# Shaping an antibody interface against quinol monooxygenase YgiN

The starting design is an antibody Fv modelled against the quinol monooxygenase YgiN from Flavobacterium. It sits along a target helix and reaches the neighbouring loops and strands. All structures and binding outcomes here are computed predictions, and none comes from an experiment.

Target sequence: MNKTINLRVKRDVDRDIELKILKLKGSLITKGYTEIIHIADENEDFYLNSFSTSPDHKKEAEDFILDYISNNNLADTITLVSTKN

Starting design: VH: QVQLVESGGGVVRPGRSLRLSCAASGFTVKGDYINWVRQAPGKGLEWVAYISYGDGRKYYRDSVKGRFTISRDDSKNTLYLQMNSLRTEDTAVYYCARFTTGSDEDSGSFQRESVWGLGTTVTVSS VL: DIVMTQSPLSLSVTPGEPASISCRSSQSSLSGDDFYFVDWYLQKPGHSPQLLIYLNALRASGVPDRFSGSGSGTEYTLKISRVEAEDVGVYYCMQDTPSSLTFGQGTKLEIK

Predicted starting complex, target first:
Amino acid sequence: MNKTINLRVKRDVDRDIELKILKLKGSLITKGYTEIIHIADENEDFYLNSFSTSPDHKKEAEDFILDYISNNNLADTITLVSTKN
Amino acid sequence: QVQLVESGGGVVRPGRSLRLSCAASGFTVKGDYINWVRQAPGKGLEWVAYISYGDGRKYYRDSVKGRFTISRDDSKNTLYLQMNSLRTEDTAVYYCARFTTGSDEDSGSFQRESVWGLGTTVTVSS
Amino acid sequence: DIVMTQSPLSLSVTPGEPASISCRSSQSSLSGDDFYFVDWYLQKPGHSPQLLIYLNALRASGVPDRFSGSGSGTEYTLKISRVEAEDVGVYYCMQDTPSSLTFGQGTKLEIK
Repeated sequence: MNKTINLRVKRDVDRDIELKILKLKGSLITKGYTEIIHIADENEDFYLNSFSTSPDHKKEAEDFILDYISNNNLADTITLVSTKN
Repeated sequence: QVQLVESGGGVVRPGRSLRLSCAASGFTVKGDYINWVRQAPGKGLEWVAYISYGDGRKYYRDSVKGRFTISRDDSKNTLYLQMNSLRTEDTAVYYCARFTTGSDEDSGSFQRESVWGLGTTVTVSS
Repeated sequence: DIVMTQSPLSLSVTPGEPASISCRSSQSSLSGDDFYFVDWYLQKPGHSPQLLIYLNALRASGVPDRFSGSGSGTEYTLKISRVEAEDVGVYYCMQDTPSSLTFGQGTKLEIK
């Protein structure tokens, strides 16, 4: 049974932050965690990004995302949103 | 539908000035990243300038710093390139180009997109 | 500024045969930094450039799967598995960085 991962991503960021966001999302695809990332409005300040991944990949993908956020100082820009199992 | 239209090109002597405009439709310049890119006759693509949305910082290729100024007018949804002290090596077609990651839709899929205008020609010759 | 160096600068290919274009970034602003990726553009004769490949390997919308990209570090490759007549034009690699954007010199693809 596939698991959903949700990211809250800030709108209207500067180019250096936009490129970091691009790299994160591209890496999720090239690493094989997903083939598609869906983007929807959450509110005026944020997008909700969501994708499905296998149960085997969920922890690895979340750990990758959290490490990426930390290493790139993106805590104010990207939030890994808790989901119910 | 996203569209970019450049204007303001022409033929001028070295040392003169021109102002290029890039009118955007189908999206808001204020929330987006639009670049000036030029292409000299028979040559490759060369990035010129970009203005950051958030902090308003302006970025230029080294060869135009101090001579060119990028700006935007959010009320007209238009980007500008003021070109001063023009040189013959500035002769090119000037494009504005948008490089984004998103869909314009509320429920789109992640992808990178590229939208270019048709360009406006600047010729600097004596 | 970063320099992106393409090889070859010109390529003549028999229809149905593969083609390969490489791109090298000159600069250590990439060492340990966020931006080890390249986009590929095609400029067909008389047209504005169009995006083919982004983030090294992801195909843009509508781009046939005969186009593929790969690479890491400072070395990147665009491959066309089977060249068709509509593929003629000039191919550019491009690296997007926080303070600039840099194109390679271009590779002109022609049909033999």

Residues are numbered sequentially along each chain, not by an antibody scheme. Target Arg15 forms a salt bridge with light-chain Asp96 and is surrounded by light-chain Leu101 and heavy-chain Tyr33 and Tyr50. In CDR-H3, heavy-chain Phe110 rests against target Leu22, Lys25, Ile29 and Ile37, while the backbones of heavy-chain Gly108 and Phe110 hydrogen-bond to those of target Ile39 and Ile37. CDR-H2 faces target Asp12 and Asp14.

## Round 1: Light-chain L101H

Q: What happens when light-chain L101H puts a polar ring beside target Arg15?

A: Predicted affinity decreases sharply, and the starting design remains the current lead. Leu101 of CDR-L3 lies against the arginine, whereas the histidine variant cannot be placed reliably on the target. Leucine may supply a nonpolar wall that histidine cannot reproduce.

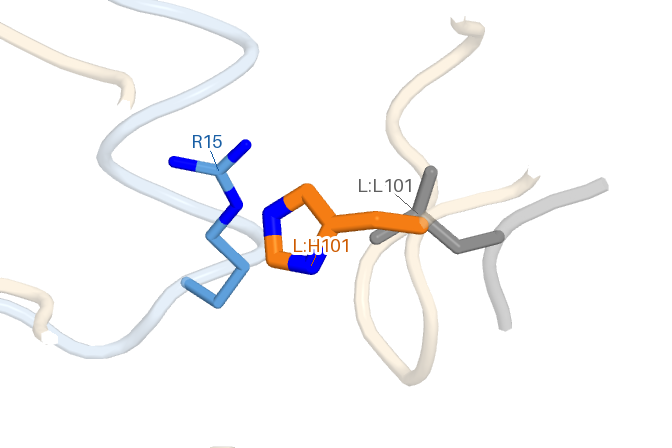
Light-chain L101H beside target Arg15, with the old side chain gray, the new one orange and the target blue. Here and below, any dashes link polar atoms that lie close in one sampled model; a bond that most other predictions lack is treated as absent in the text.

## Round 2: Light-chain D34A

Q: How does trimming a CDR-L1 aspartate with light-chain D34A affect binding?

A: The mutation is expected to reduce affinity and is dropped. Asp34 makes a hydrogen bond through its backbone to target Lys23, while alanine keeps no lasting contact. Since alanine offers the same backbone groups, the aspartate side chain may help position the loop.

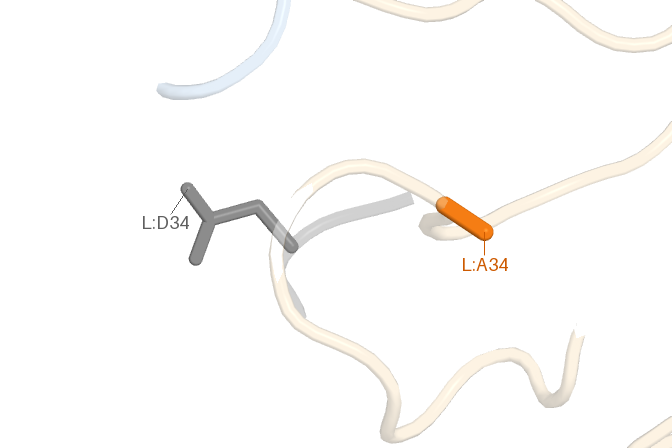
Light-chain D34A, with the old binder overlaid on the new pose and no target residue near enough to draw.

## Round 3: Light-chain F37Y

Q: What does an added hydroxyl do in light-chain F37Y?

A: Predicted affinity is essentially unchanged, so the current lead stays. Phe37 of CDR-L1 only grazes target Leu19, and tyrosine finds no consistent partner. In this pose the ring seems too peripheral for a hydroxyl to matter.

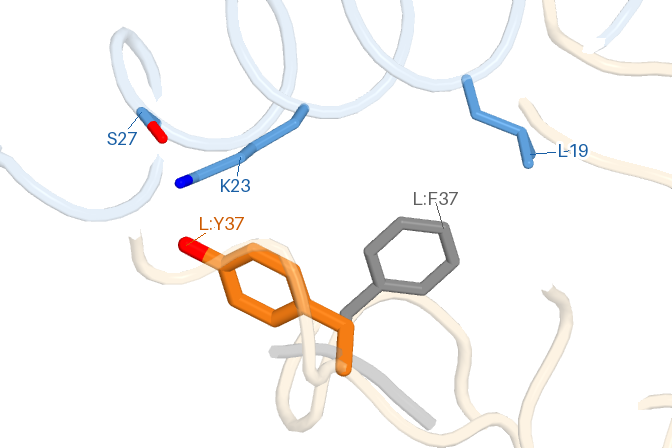
Light-chain F37Y with target Leu19, Lys23 and Ser27.

## Round 4: Light-chain D96E

Q: Light-chain D96E keeps the charge and adds a methylene group. What follows?

A: Predicted affinity increases, and this variant becomes the current lead. Like aspartate, the CDR-L3 glutamate forms a salt bridge with target Arg15 and touches target Leu19. Heavy-chain Tyr33 also gains a hydrogen bond to the Arg15 backbone. The longer reach may preserve the charge pair while letting its neighbours settle more comfortably.

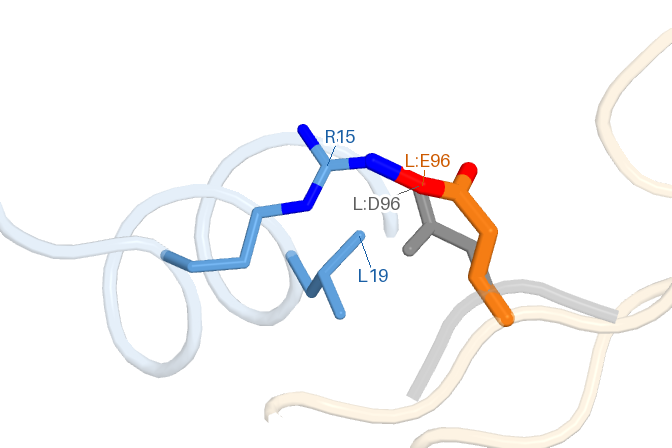
Light-chain D96E with target Arg15 and Leu19.

## Round 5: Light-chain F35P

Q: How does CDR-L1 respond to the backbone constraint of light-chain F35P?

A: Affinity is expected to stay about level, and proline is not adopted. Either side chain lies against target Lys20, suggesting that this contact needs no aromatic ring. Light-chain Phe37 gains contact with target Leu19, while heavy-chain Tyr33 loses its bond to the target Arg15 backbone. These shifts may offset each other.

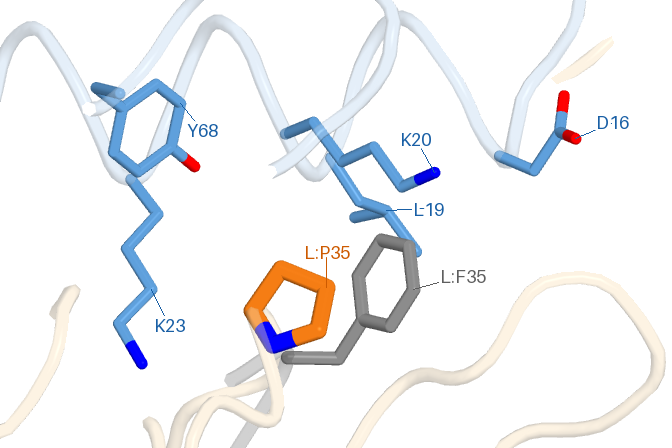
Light-chain F35P with target Asp16, Leu19, Lys20, Lys23 and Tyr68.

## Round 6: Heavy-chain G108W + F110W

Q: What comes of placing tryptophans in CDR-H3 with heavy-chain G108W + F110W?

A: The pair is expected to reduce affinity greatly and is discarded. The backbone bonds to target Ile39 and Ile37 survive. Trp108 adds side-chain contact with target Ile39, and Trp110 keeps the phenylalanine's partners while spreading onto target Gly26, Ile37 and Ile39. These contacts do not explain the loss. Strain from the added bulk is possible, but neither mutation can be singled out.

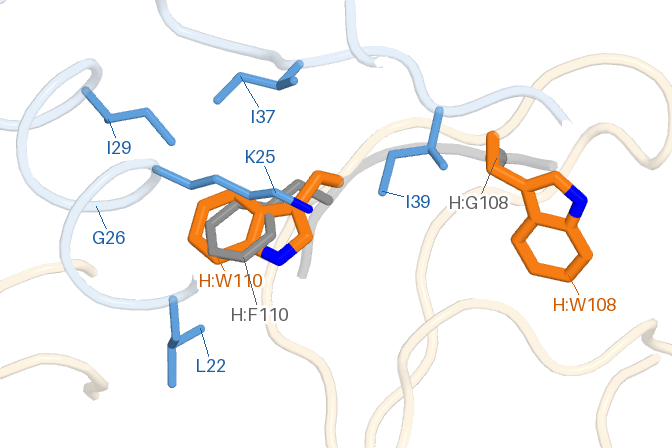
Heavy-chain G108W + F110W with target Leu22, Lys25, Gly26, Ile29, Ile37 and Ile39.

## Round 7: Heavy-chain R112E

Q: What does reversing a CDR-H3 charge with heavy-chain R112E do?

A: Predicted affinity decreases steeply, so arginine stays. In the current lead, Arg112 sits near the similarly charged target Arg15, yet the glutamate variant yields no dependable binding arrangement. That contact alone would suggest the opposite result. Perhaps the arginine supports the loop's shape or balances acidic residues in the binder.

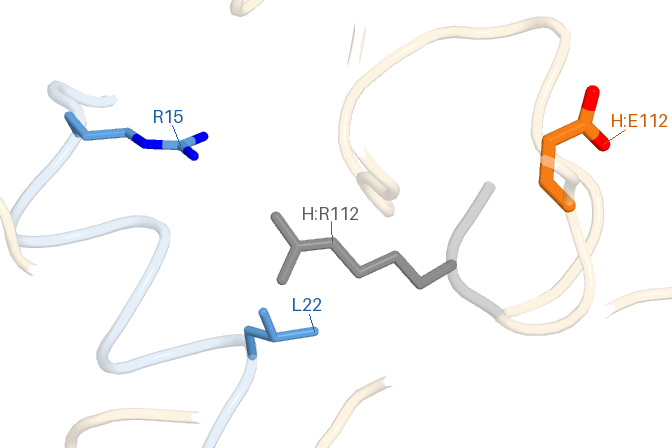
Heavy-chain R112E overlaid on the earlier design's pose, with target Arg15 and Leu22.

## Round 8: Heavy-chain F110L

Q: How does a smaller hydrophobic side chain fare in heavy-chain F110L?

A: A large decrease in predicted affinity rules it out. Phenylalanine spans target Leu22, Lys25 and Ile29, but leucine retains only Lys25, along with the backbone bond to target Ile37. Light-chain Phe35 also leaves target Lys20. The broad, flat ring probably covers this nonpolar stretch of helix in a way leucine cannot.

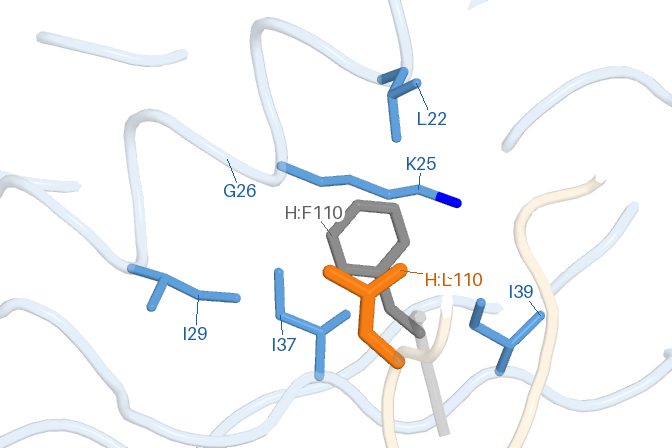
Heavy-chain F110L with target Leu22, Lys25, Gly26, Ile29, Ile37 and Ile39.

## Round 9: Heavy-chain S107I + F110W

Q: What if tryptophan comes with an isoleucine, in heavy-chain S107I + F110W?

A: Predicted affinity decreases, and both mutations are left behind. Ser107 brushes target Ile39 and Ala40, and Phe110 lies on the helix, but neither replacement holds a stable contact. Heavy-chain Thr101 also loses target Leu22, and heavy-chain Tyr33 loses its bond to target Arg15. CDR-H3 appears to be displaced, though either mutation could be responsible.

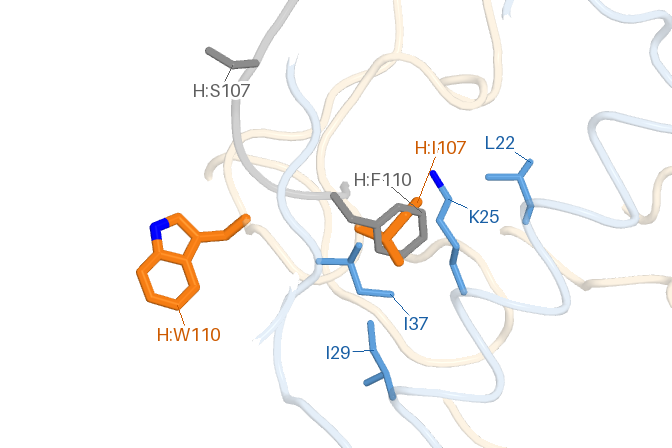
Heavy-chain S107I + F110W with target Leu22, Lys25, Ile29 and Ile37, the old binder overlaid on the new pose.

## Round 10: Heavy-chain G54I + light-chain S31D

Q: What results from changing both chains with heavy-chain G54I + light-chain S31D?

A: The combination is expected to enhance affinity and becomes the current lead. Where Gly54 of CDR-H2 hardly reaches target Asp14, isoleucine lays a branched side chain against target Asp12 and Val13. Light-chain position 31 has no persistent contact before or after, but nearby Asp34 gains a salt bridge with target Lys23. The benefit could come from the new packing, an indirect effect on CDR-L1, or both.

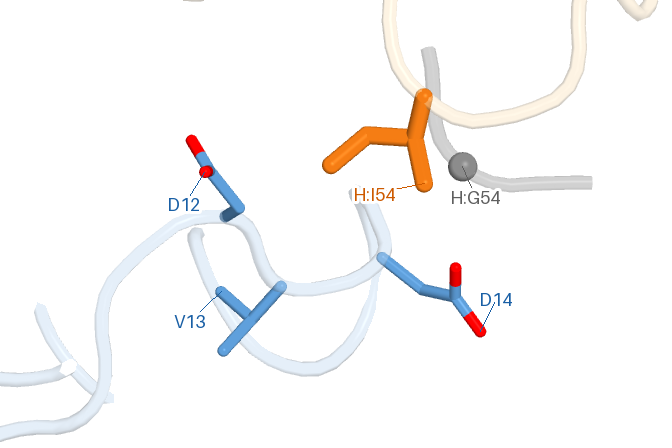
Heavy-chain G54I with target Asp12, Val13 and Asp14.

## Round 11: Heavy-chain S109W

Q: What does a large ring contribute in heavy-chain S109W?

A: No clear change in affinity is predicted, and serine is retained. Ser109 contacts target Ile36, and tryptophan extends this to target Ile37 and His38. There seems to be room for bulk here, but touching more surface brings no evident benefit.

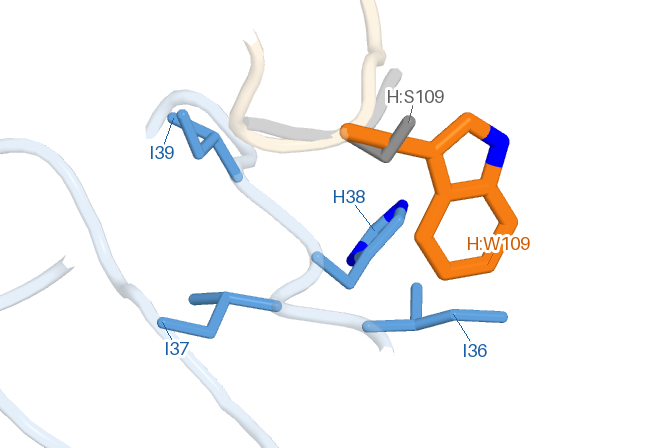
Heavy-chain S109W with target Ile36, Ile37, His38 and Ile39.

## Round 12: Light-chain E96A

Q: What happens when light-chain E96A removes the CDR-L3 carboxylate?

A: This is expected to reduce affinity, so glutamate stays. Alanine cannot form the salt bridge and only skims target Arg15 and Leu19. Light-chain Asp34 also loses its hydrogen bond and salt bridge to target Lys23. Taken with the aspartate comparison, this suggests that both charge and reach matter at position 96.

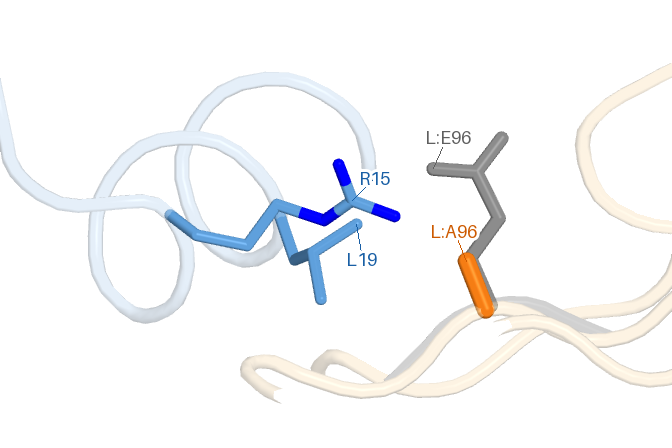
Light-chain E96A with target Arg15 and Leu19.

## Round 13: Light-chain F35L

Q: What is the effect of exchanging a ring for a branched chain in light-chain F35L?

A: Predicted affinity increases, and the mutation joins the current lead. Phe35 lies against target Lys20, whereas leucine sits farther along the helix, on target Gly26, Ser27 and Thr30. Light-chain Phe37 and Leu55 now meet target Lys23, and light-chain Tyr54 meets target Leu22, although light-chain Asp34 gives up its bonds to Lys23. Leucine may suit the shallow surface of these small residues, allowing a repositioning not seen with phenylalanine or proline.

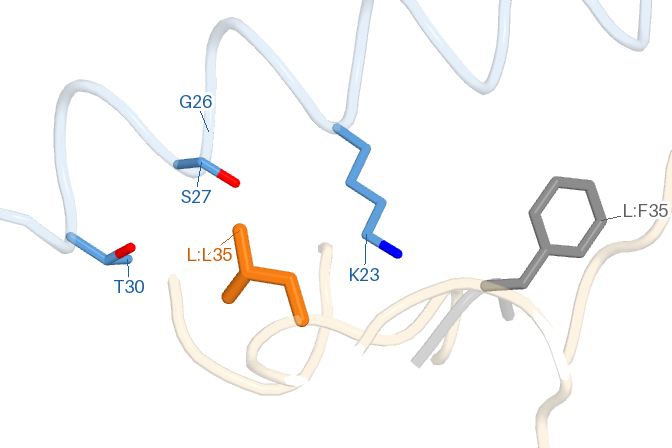
Light-chain F35L with target Lys23, Gly26, Ser27 and Thr30, the old binder overlaid on the new pose.

## Round 14: Heavy-chain G102K + S103P

Q: How do a positive charge and a rigid ring affect CDR-H3 in heavy-chain G102K + S103P?

A: Together they are expected to enhance affinity, and both are carried forward. Gly102 and Ser103 make only glancing contact with target Ile39 and Tyr47, respectively. Lysine now forms a salt bridge with target Asp12, while proline nestles against Ile39 and Tyr47. Heavy-chain Tyr50 and light-chain Glu96 also close in on target Arg15. Charge pairing, nonpolar contact and a stiffer loop could all contribute, and their shares cannot be separated.

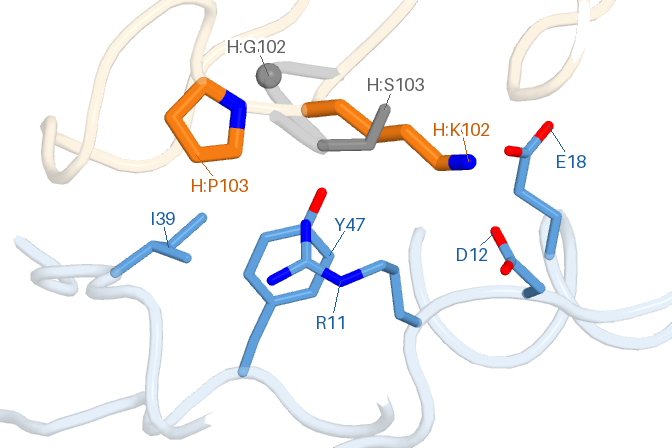
Heavy-chain G102K + S103P with target Arg11, Asp12, Glu18, Ile39 and Tyr47.

## Round 15: Heavy-chain T101W + G108F

Q: What do the aromatic side chains of heavy-chain T101W + G108F bring?

A: Predicted affinity decreases, leaving the current lead in place. Trp101 firms up threonine's faint contact with target Leu22, and Phe108 keeps glycine's backbone bond to target Ile39. However, heavy-chain Tyr33 loses its hydrogen bonds to the backbone of target Val13 and Arg15, and its contact with target Glu18. One or both rings may improve the local fit at the expense of that region.

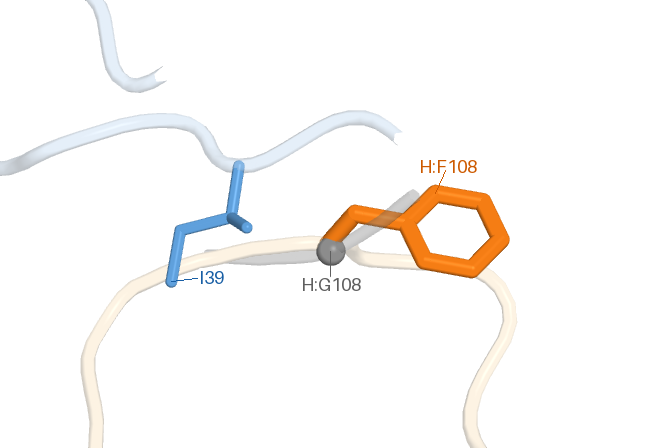
Heavy-chain G108F with target Ile39.

## Round 16: Heavy-chain Y53H + light-chain D34G

Q: Where do the smaller residues of heavy-chain Y53H + light-chain D34G leave the design?

A: Predicted affinity holds roughly steady, and the pair is not taken up. Tyr53 rests on target Asp12 and hydrogen-bonds to it, while histidine scarcely reaches it. Elsewhere, heavy-chain Thr101 and Phe99 gain hydrogen bonds to target Glu18 and Arg15, respectively, as heavy-chain Phe110 slips off target Leu22 and Lys25. Gains and losses may cancel. Light-chain Asp34 has no regular partner by now, nor does glycine, which may explain why replacing it is tolerated here.

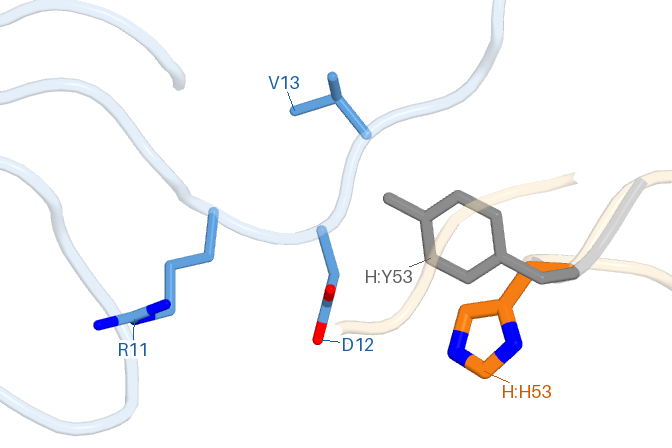
Heavy-chain Y53H with target Arg11, Asp12 and Val13.

## The final design

The best design comes from round 14 and carries heavy-chain G54I + G102K + S103P and light-chain S31D + F35L + D96E. Its predicted affinity is far higher than the starting design's, and its interface is modelled with confidence.

Final sequence: VH: QVQLVESGGGVVRPGRSLRLSCAASGFTVKGDYINWVRQAPGKGLEWVAYISYIDGRKYYRDSVKGRFTISRDDSKNTLYLQMNSLRTEDTAVYYCARFTTKPDEDSGSFQRESVWGLGTTVTVSS VL: DIVMTQSPLSLSVTPGEPASISCRSSQSSLDGDDLYFVDWYLQKPGHSPQLLIYLNALRASGVPDRFSGSGSGTEYTLKISRVEAEDVGVYYCMQETPSSLTFGQGTKLEIK

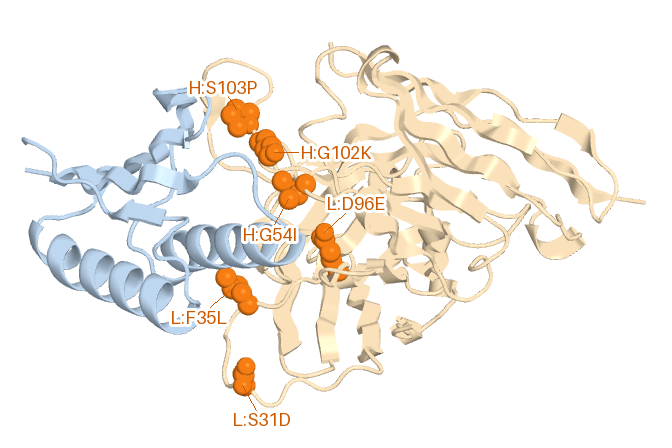
The whole final complex, with the target pale blue, the binder pale orange and side chains that differ from the start as orange spheres.

## What this target wants from a binder

Around target Arg15, the predictions favor the long acidic side chain of light-chain Glu96, with heavy-chain Tyr33 bonding to the target backbone. Along the helix, they favor phenylalanine at heavy-chain 110 against target Leu22, Lys25 and Ile29, and leucine at light-chain 35 over target Gly26, Ser27 and Thr30.

They also favor CDR-H3 backbone pairing with target Ile37 and Ile39, heavy-chain Ile54 and Lys102 at the acidic loop around target Asp12, and heavy-chain Pro103 against target Ile39 and Tyr47. Support for these side chains comes only from paired mutations.

The predictions argue against histidine at light-chain 101, alanine at light-chain 96, leucine at heavy-chain 110 and glutamate at heavy-chain 112, and against trimming light-chain Asp34 while it engages target Lys23. They also disfavor the bulky CDR-H3 pairs that enlarge heavy-chain 108 or 110, even when those pairs touch more of the target.